Client: A phenylalanine near the very start of the target, a Fido domain-containing protein from Roseburia, lies against the first two helices of my 75-residue minibinder.

The target sequence is: MFNYMLDTLTEELSQNMIKHMHYELKSGVFEDRANGYAIGDYKKRPNMIGMYKTTAPKDVETEMEKLLQWYHKQEKTIDTLAEFHAKYEPIHPFQDGNGRTGRMILFRESLKNESIRPYIILDENRSDYIEGLKEYRESKSVRQLIRFMEKEADSYYQNCQYFIS

The starting design is: SKKTQEEFLAVVIRYVRMLKEKGKSKEQILNRVYALYMAMLDYVKHSPNPDLKLTEEEVEELFKSIKKALKKELN

This is the structural model for those sequences.
Amino acid sequence: MFNYMLDTLTEELSQNMIKHMHYELKSGVFEDRANGYAIGDYKKRPNMIGMYKTTAPKDVETEMEKLLQWYHKQEKTIDTLAEFHAKYEPIHPFQDGNGRTGRMILFRESLKNESIRPYIILDENRSDYIEGLKEYRESKSVRQLIRFMEKEADSYYQNCQYFIS
Amino acid sequence: SKKTQEEFLAVVIRYVRMLKEKGKSKEQILNRVYALYMAMLDYVKHSPNPDLKLTEEEVEELFKSIKKALKKELN
């Protein structure tokens, strides 16, 4: 996972890259030479986020392409990354592992876009993250998610000096 | 494994050098290496896969080596 992510940072985010990241998360093996390196498959059956509908399997490829085309035109800011993540989640393109894949995409994009402070959603802070996604589902607003991400990025920035000492 | 750790160290140092070439400060580079450490630690802590074979202790040892190499790279 992390080798792939760092070795591909100069490449634009694509559907194939997202599928590969999902494959690597599912396998837990980032060095295996299995031919499956190339492909994680989008879902074949409908899925749900709790009680909420997601994109139907037949529409996933089109919706992911629309999302990426929108994303590529945007200035890369923490706001844009938050909006991408919030739009990605209801597409829910994989049969499982959508949450972890989406959070890893967000992290990868924060590493690629060096004007943004790096950001990863840690499990212990997930309640605020879940509330931010709920806001998006209910009102199409990412305000809480952005606020959460900014707070976490500031925390990482302050803590990194202790990491080195 | 030790070979895998050496490969990852090389990848991280390559990333650090790329950031230096883009004019990033020592502090900005350290922030990104710290974020990578936190991401890997979180991944290992919350992976249900027993075949992962990477422990929190191994992540800590890996990043001790990365910190040493980073101090040389950044002076």

Consultant: That is the target's F2, part of a hydrophobic surface that continues past F107 and P118 to F163. Every structure and change in binding we discuss comes from computation, not experiment.

Client: The first trial changes the binder's R to H at position 14, K to R at 24 and R to Y at 32.

Consultant: It is predicted to bind worse. H14 loses the salt bridge to the target's D7, and Y32 cannot reproduce arginine's hydrogen bonds to the target backbone at S110, L111, E114 and I116. Those losses probably outweigh R24's new salt bridge with target E114.

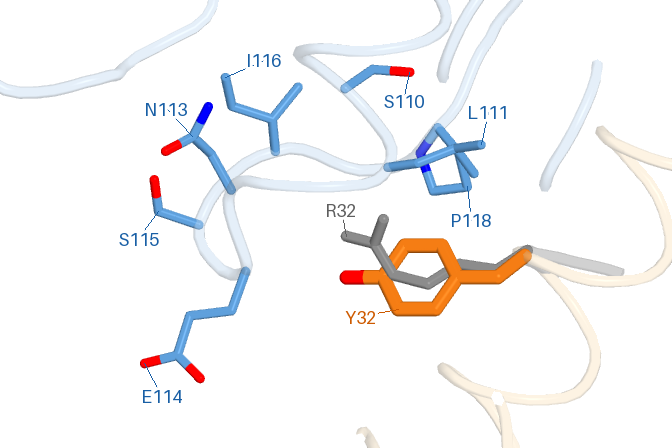
R to Y at position 32 beside S110, L111, E114 and I116, with the old side chain gray, the new one orange and target residues blue. Throughout, dashed lines are the polar contacts of just the one model drawn; the text goes by what most predictions agree on, which may be fewer bonds.

Client: What about Y to R at position 15 and Y to F at 43?

Consultant: Expect a weaker binder than the start. R15 loses contact with the target's L6. F43 still lies against target F2 and L25 and adds M1, but lacks a hydroxyl. Either substitution could be responsible.

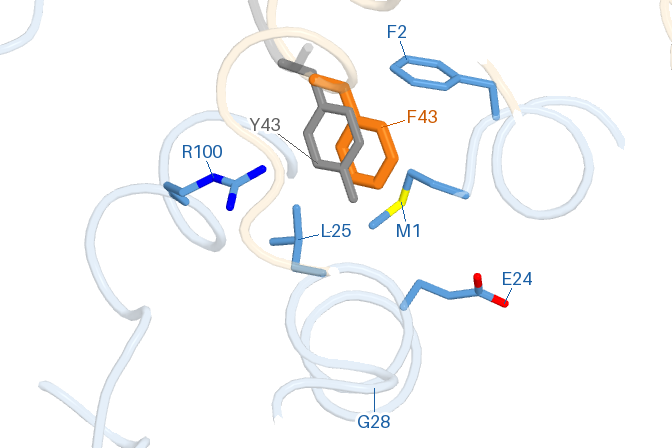
Y to F at position 43, near target M1, F2 and L25.

Client: Next, on helix 2, N to Y at position 31, L to F at 36 and M to I at 40.

Consultant: This design is predicted to bind far better and becomes the current lead. Y31 keeps asparagine's contacts with target P118 and Y157, adds R117 and Y156, and hydrogen-bonds to the backbone of P118 and A153. F36 extends leucine's reach from target F2 and F107 to L6 and L111, while I40 stays on F2. The larger rings plausibly fill the surface better, though no substitution is isolated.

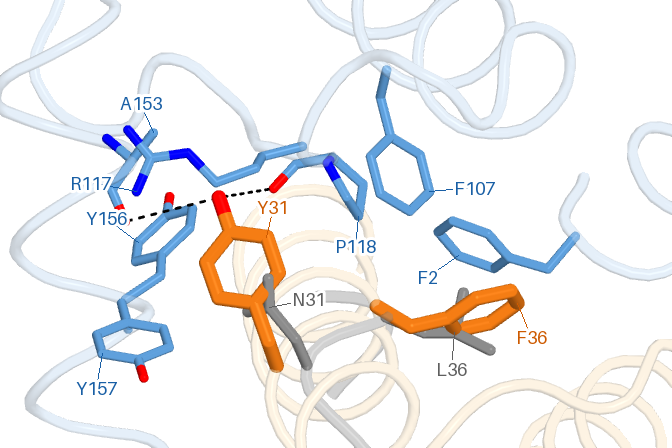
N to Y at position 31 and L to F at 36, with target F2, F107, P118 and Y156.

Client: And Y to V at position 31, with P to D at 48?

Consultant: Predicted binding is about level with the current lead, which stays. V31 gives up the hydrogen bonds but keeps most of the packing. In the binder's loop, D48 turns a contact with target K26 into salt bridges with K26 and R100, which may compensate.

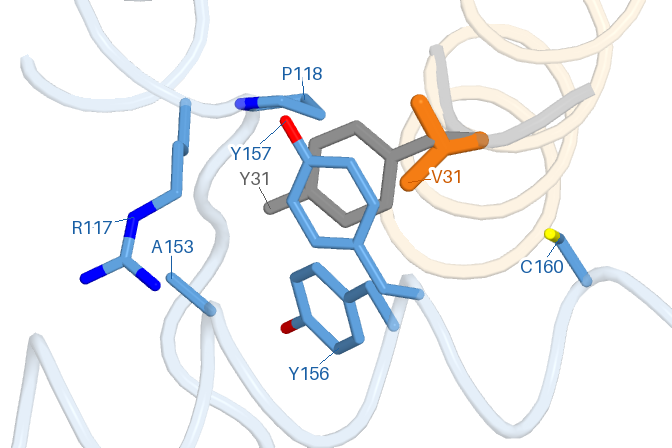
Y to V at position 31, near target P118, Y156 and Y157.

Client: K to R at position 24 and L to I at 30?

Consultant: No real change is predicted, so neither is kept. Both are conservative: R24 preserves the salt bridge to target E114, and I30 touches target C160, F163 and I164 as leucine does.

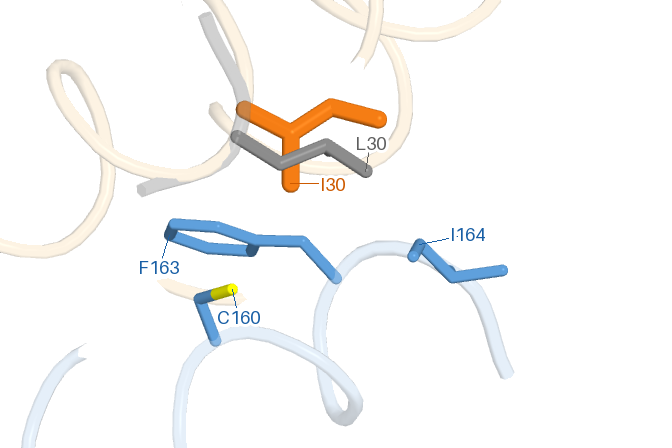
L to I at position 30, beside target C160, F163 and I164.

Client: Suppose we take K to E at position 24 and Y to I at 43.

Consultant: That is expected to be a weaker binder. E24 replaces a salt bridge with a like charge beside the target's E114. I43 keeps hydrophobic contacts but loses tyrosine's hydrogen bond to the backbone of target E24. Both may cost something.

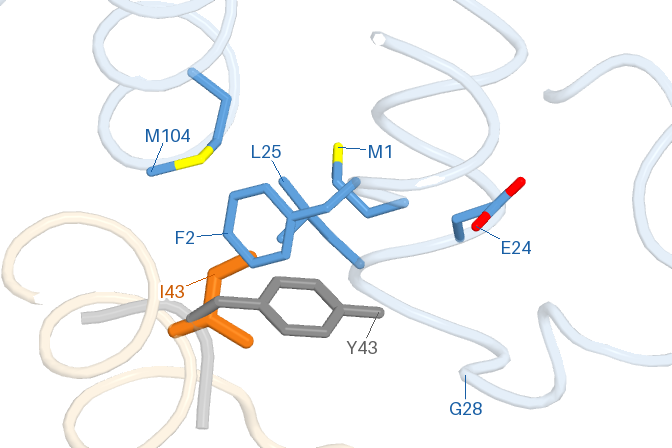
Y to I at position 43, among target F2, E24, L25 and M104.

Client: M to F at position 18, L to F at 30 and I to E at 40?

Consultant: The trial is predicted to bind much like the current lead, and none carries forward. F18 trades target L6 for L9, and the ring at 30 retains only target I164. E40 still touches target F2; the contacts don't explain why its charge is tolerated.

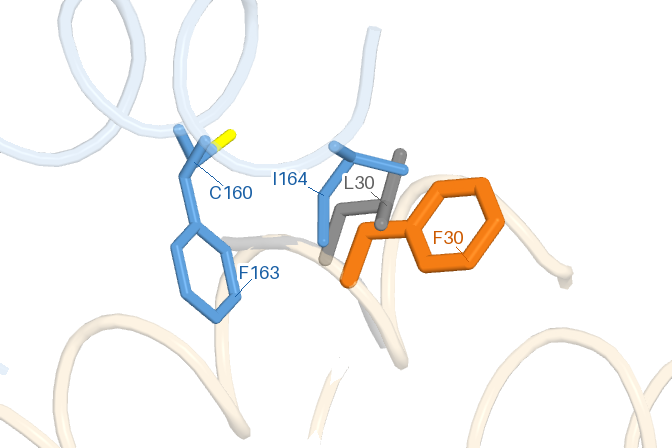
L to F at position 30, with target C160, F163 and I164.

Client: How about R to W at position 14 and M to I at 38?

Consultant: Expected strength barely moves, and the lead holds. W14 loses the salt bridge to target D7 and hydrogen bond to N3, but its broad ring covers both, along with L6. I38 adds target I120. Packing may be replacing polar bonds.

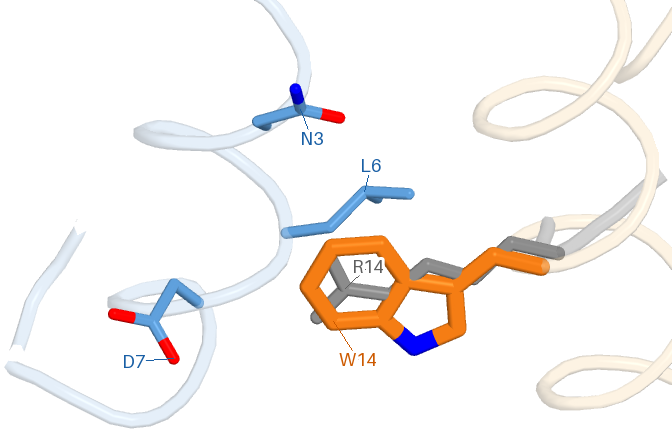
R to W at position 14, against target N3, L6 and D7.

Client: M to I at position 38 again, now with F to L at 63 on helix 3?

Consultant: This is predicted to bind about equally well, so it is set aside. I38 touches target L122 and Y156 like methionine. L63 lets go of target Y162 but keeps F163, which seems sufficient.

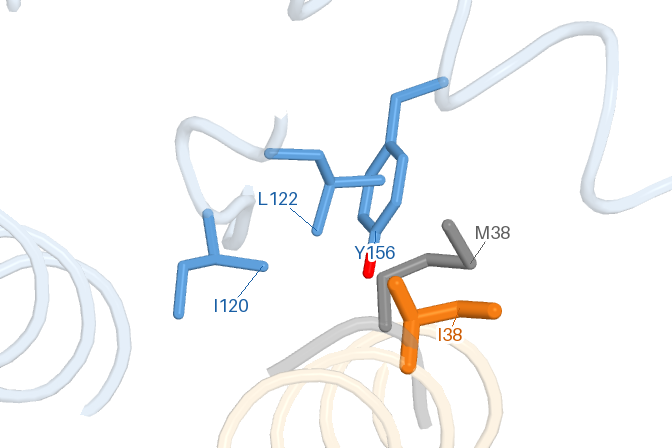
M to I at position 38, near target I120, L122 and Y156.

Client: F to H at position 36 and Y to R at 43?

Consultant: The design is predicted to bind worse, and it sits differently on the target. H36 retains only target L6 from phenylalanine's patch, while R43 leaves target M1, F2 and L25 and just grazes N3. Polar side chains appear ill suited to this greasy region.

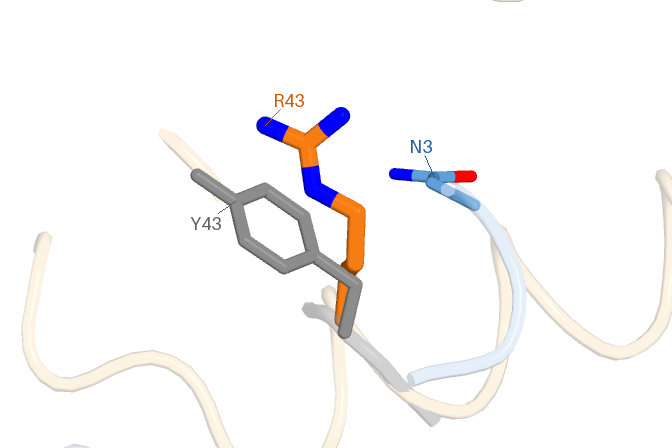
Y to R at position 43 near target N3, with the old binder overlaid on the new pose.

Client: Y to E at position 34 and N to Y at 49?

Consultant: A far weaker binder is expected, with a shifted pose. E34 loses target Y156 and N159, despite gaining backbone hydrogen bonds to F163 and I164. Y49 leaves target G28 for R100. A charge replacing a broad ring on a largely hydrophobic helix is the likelier cause.

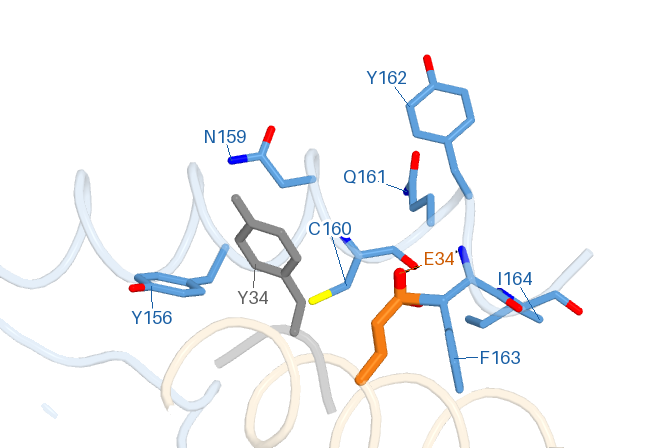
Y to E at position 34, by target Y156, N159, C160 and F163.

Client: F to V at position 63 and K to E at 67?

Consultant: Predicted binding is essentially unchanged, and the lead stands. V63 still reaches target F163. E67 loses that contact and lysine's hydrogen bond to the backbone of target S165, but rests on I164.

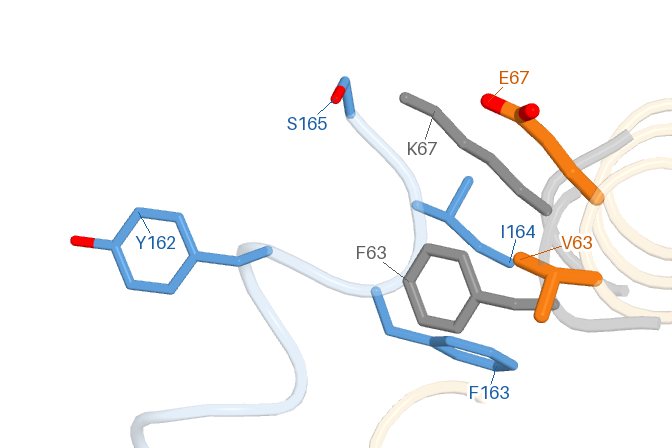
K to E at position 67 and F to V at 63, near target Y162 through S165.

Client: Then K to D at position 67 and L to N at 70?

Consultant: This pair is predicted to bind worse. Both original residues touch target F163, and neither replacement makes a lasting contact. Since glutamate is tolerated at 67, short reach and lost packing are likelier causes than charge alone.

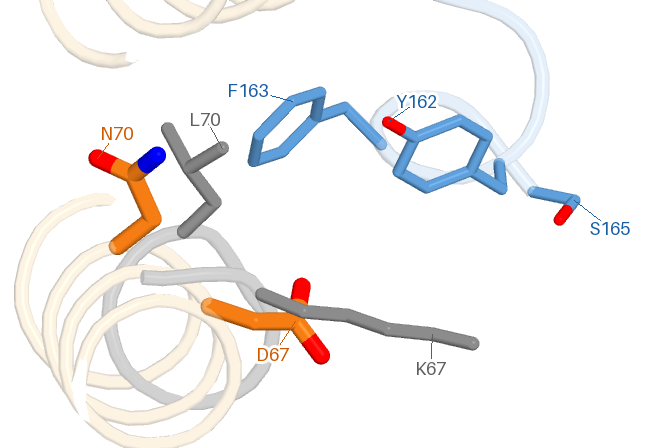
K to D at position 67 and L to N at 70, with target F163 and S165.

Client: A to D at position 39, with F to L at 63?

Consultant: It is expected to be a weaker binder. L63 again keeps only target F163, which was tolerated earlier, so suspicion falls on D39. It puts a carboxylate where alanine nestles among target F2, F107 and I120, and burying an unpaired charge is costly.

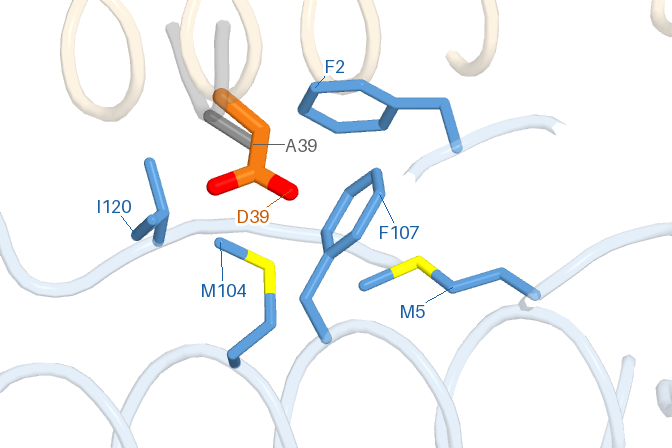
A to D at position 39, among target F2, M104, F107 and I120.

Client: E to F at position 27 and N to Y at 49?

Consultant: The prediction is a near tie, so the lead remains. F27 exchanges a hydrogen bond to target Y157 for added packing on C160. Y49 touches target G28 without asparagine's hydrogen bond. Its tolerance here points further toward E34 as the earlier problem.

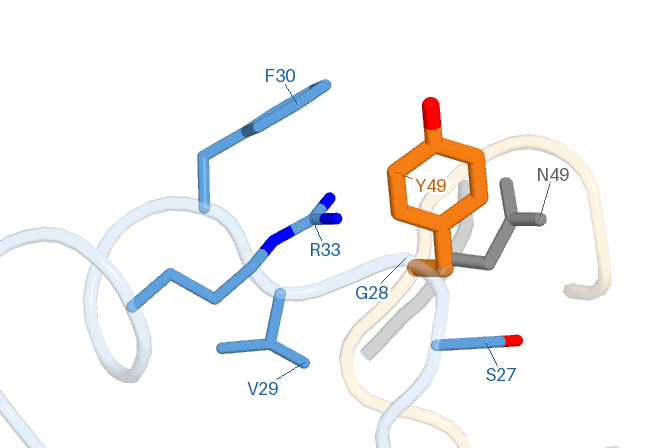
N to Y at position 49, beside target G28, V29 and F30.

Client: F to S at position 8 and I to V at 66?

Consultant: This one is predicted to bind better and becomes the current lead. Position 8 moves from target F2 to F30, which the binder's V11 now touches too. V66 keeps isoleucine's contact with target F163. Removing the bulky ring may make room for the target's F30 loop, though the substitutions aren't separated.

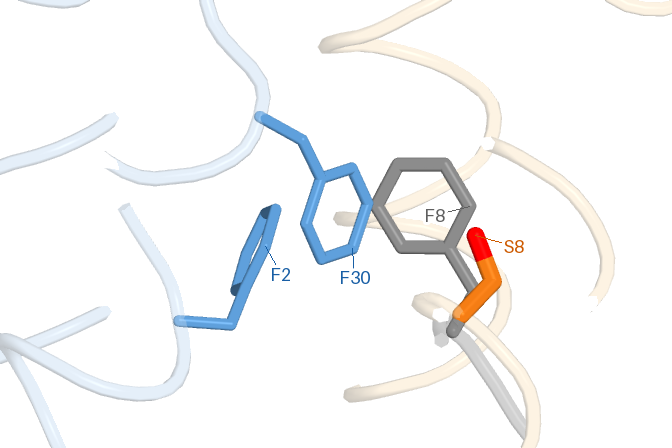
F to S at position 8, with target F2 and F30.

Client: Y to F at position 31, I to V at 40 and L to A at 52?

Consultant: It is predicted to bind far worse. F31 loses tyrosine's backbone hydrogen bonds, V40 loses target F30, and A52 no longer reaches target G28, V29 or F30. Valine at 31 was tolerated without those bonds, alongside D48, so losing the loop may matter as much or more.

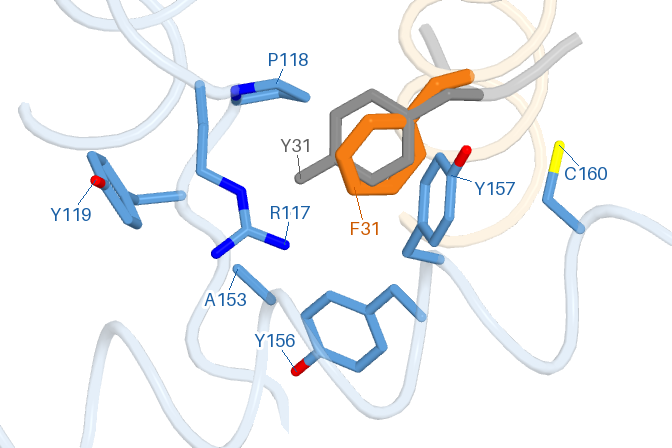
Y to F at position 31, near target P118, A153, Y156 and Y157.

Client: E to Q at position 7 and S to F at 8?

Consultant: Expect a weaker binder than the current lead. Both positions still touch target F30, but the binder's V11 and V44 lose it. That fits a bulky residue at 8 crowding the site, although Q7 could contribute.

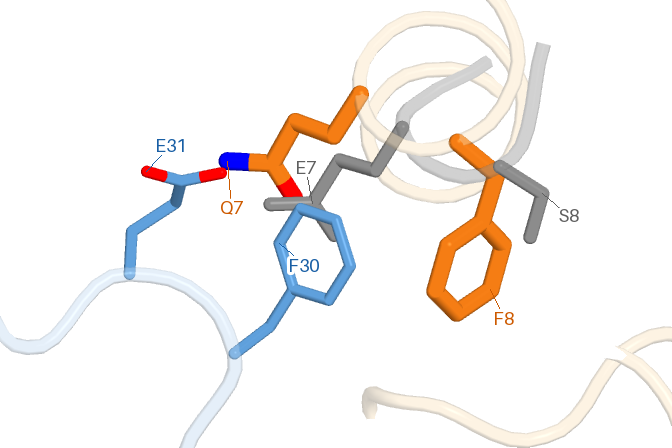
E to Q at position 7 and S to F at 8, near target F30 and E31.

Client: Which design is best overall?

Consultant: The one carrying S8, Y31, F36, I40 and V66, which is predicted to bind far better than the start: SKKTQEESLAVVIRYVRMLKEKGKSKEQILYRVYAFYMAILDYVKHSPNPDLKLTEEEVEELFKSVKKALKKELN

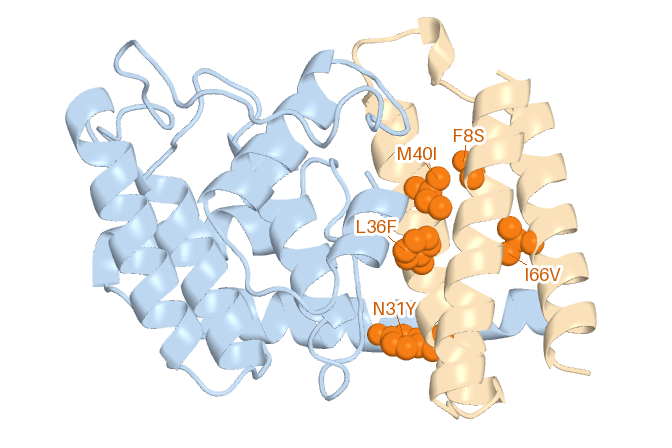
The final complex, with the target pale blue, the binder pale orange and side chains that differ from the start as orange spheres.

Client: So what does this target want?

Consultant: The predictions favor a largely hydrophobic helix 2: tyrosine at 31 against target P118 and Y156, tyrosine at 34 toward F163, and phenylalanine at 36, alanine at 39 and tyrosine at 43 around F2. They also favor a small residue at 8, with I40 and L52 packing against target F30, and hydrophobic cover from helix 3 over F163. Among polar contacts, keep arginine at 32 for the target backbone and a positive charge at 24 for target E114.

Avoid charges at 34, 39 and 43, an acid at 24, histidine at 36, and short polar residues at 67 and 70. Positions 30, 38 and 63 look forgiving. Because the substitutions come in groups, each single-position preference remains an inference.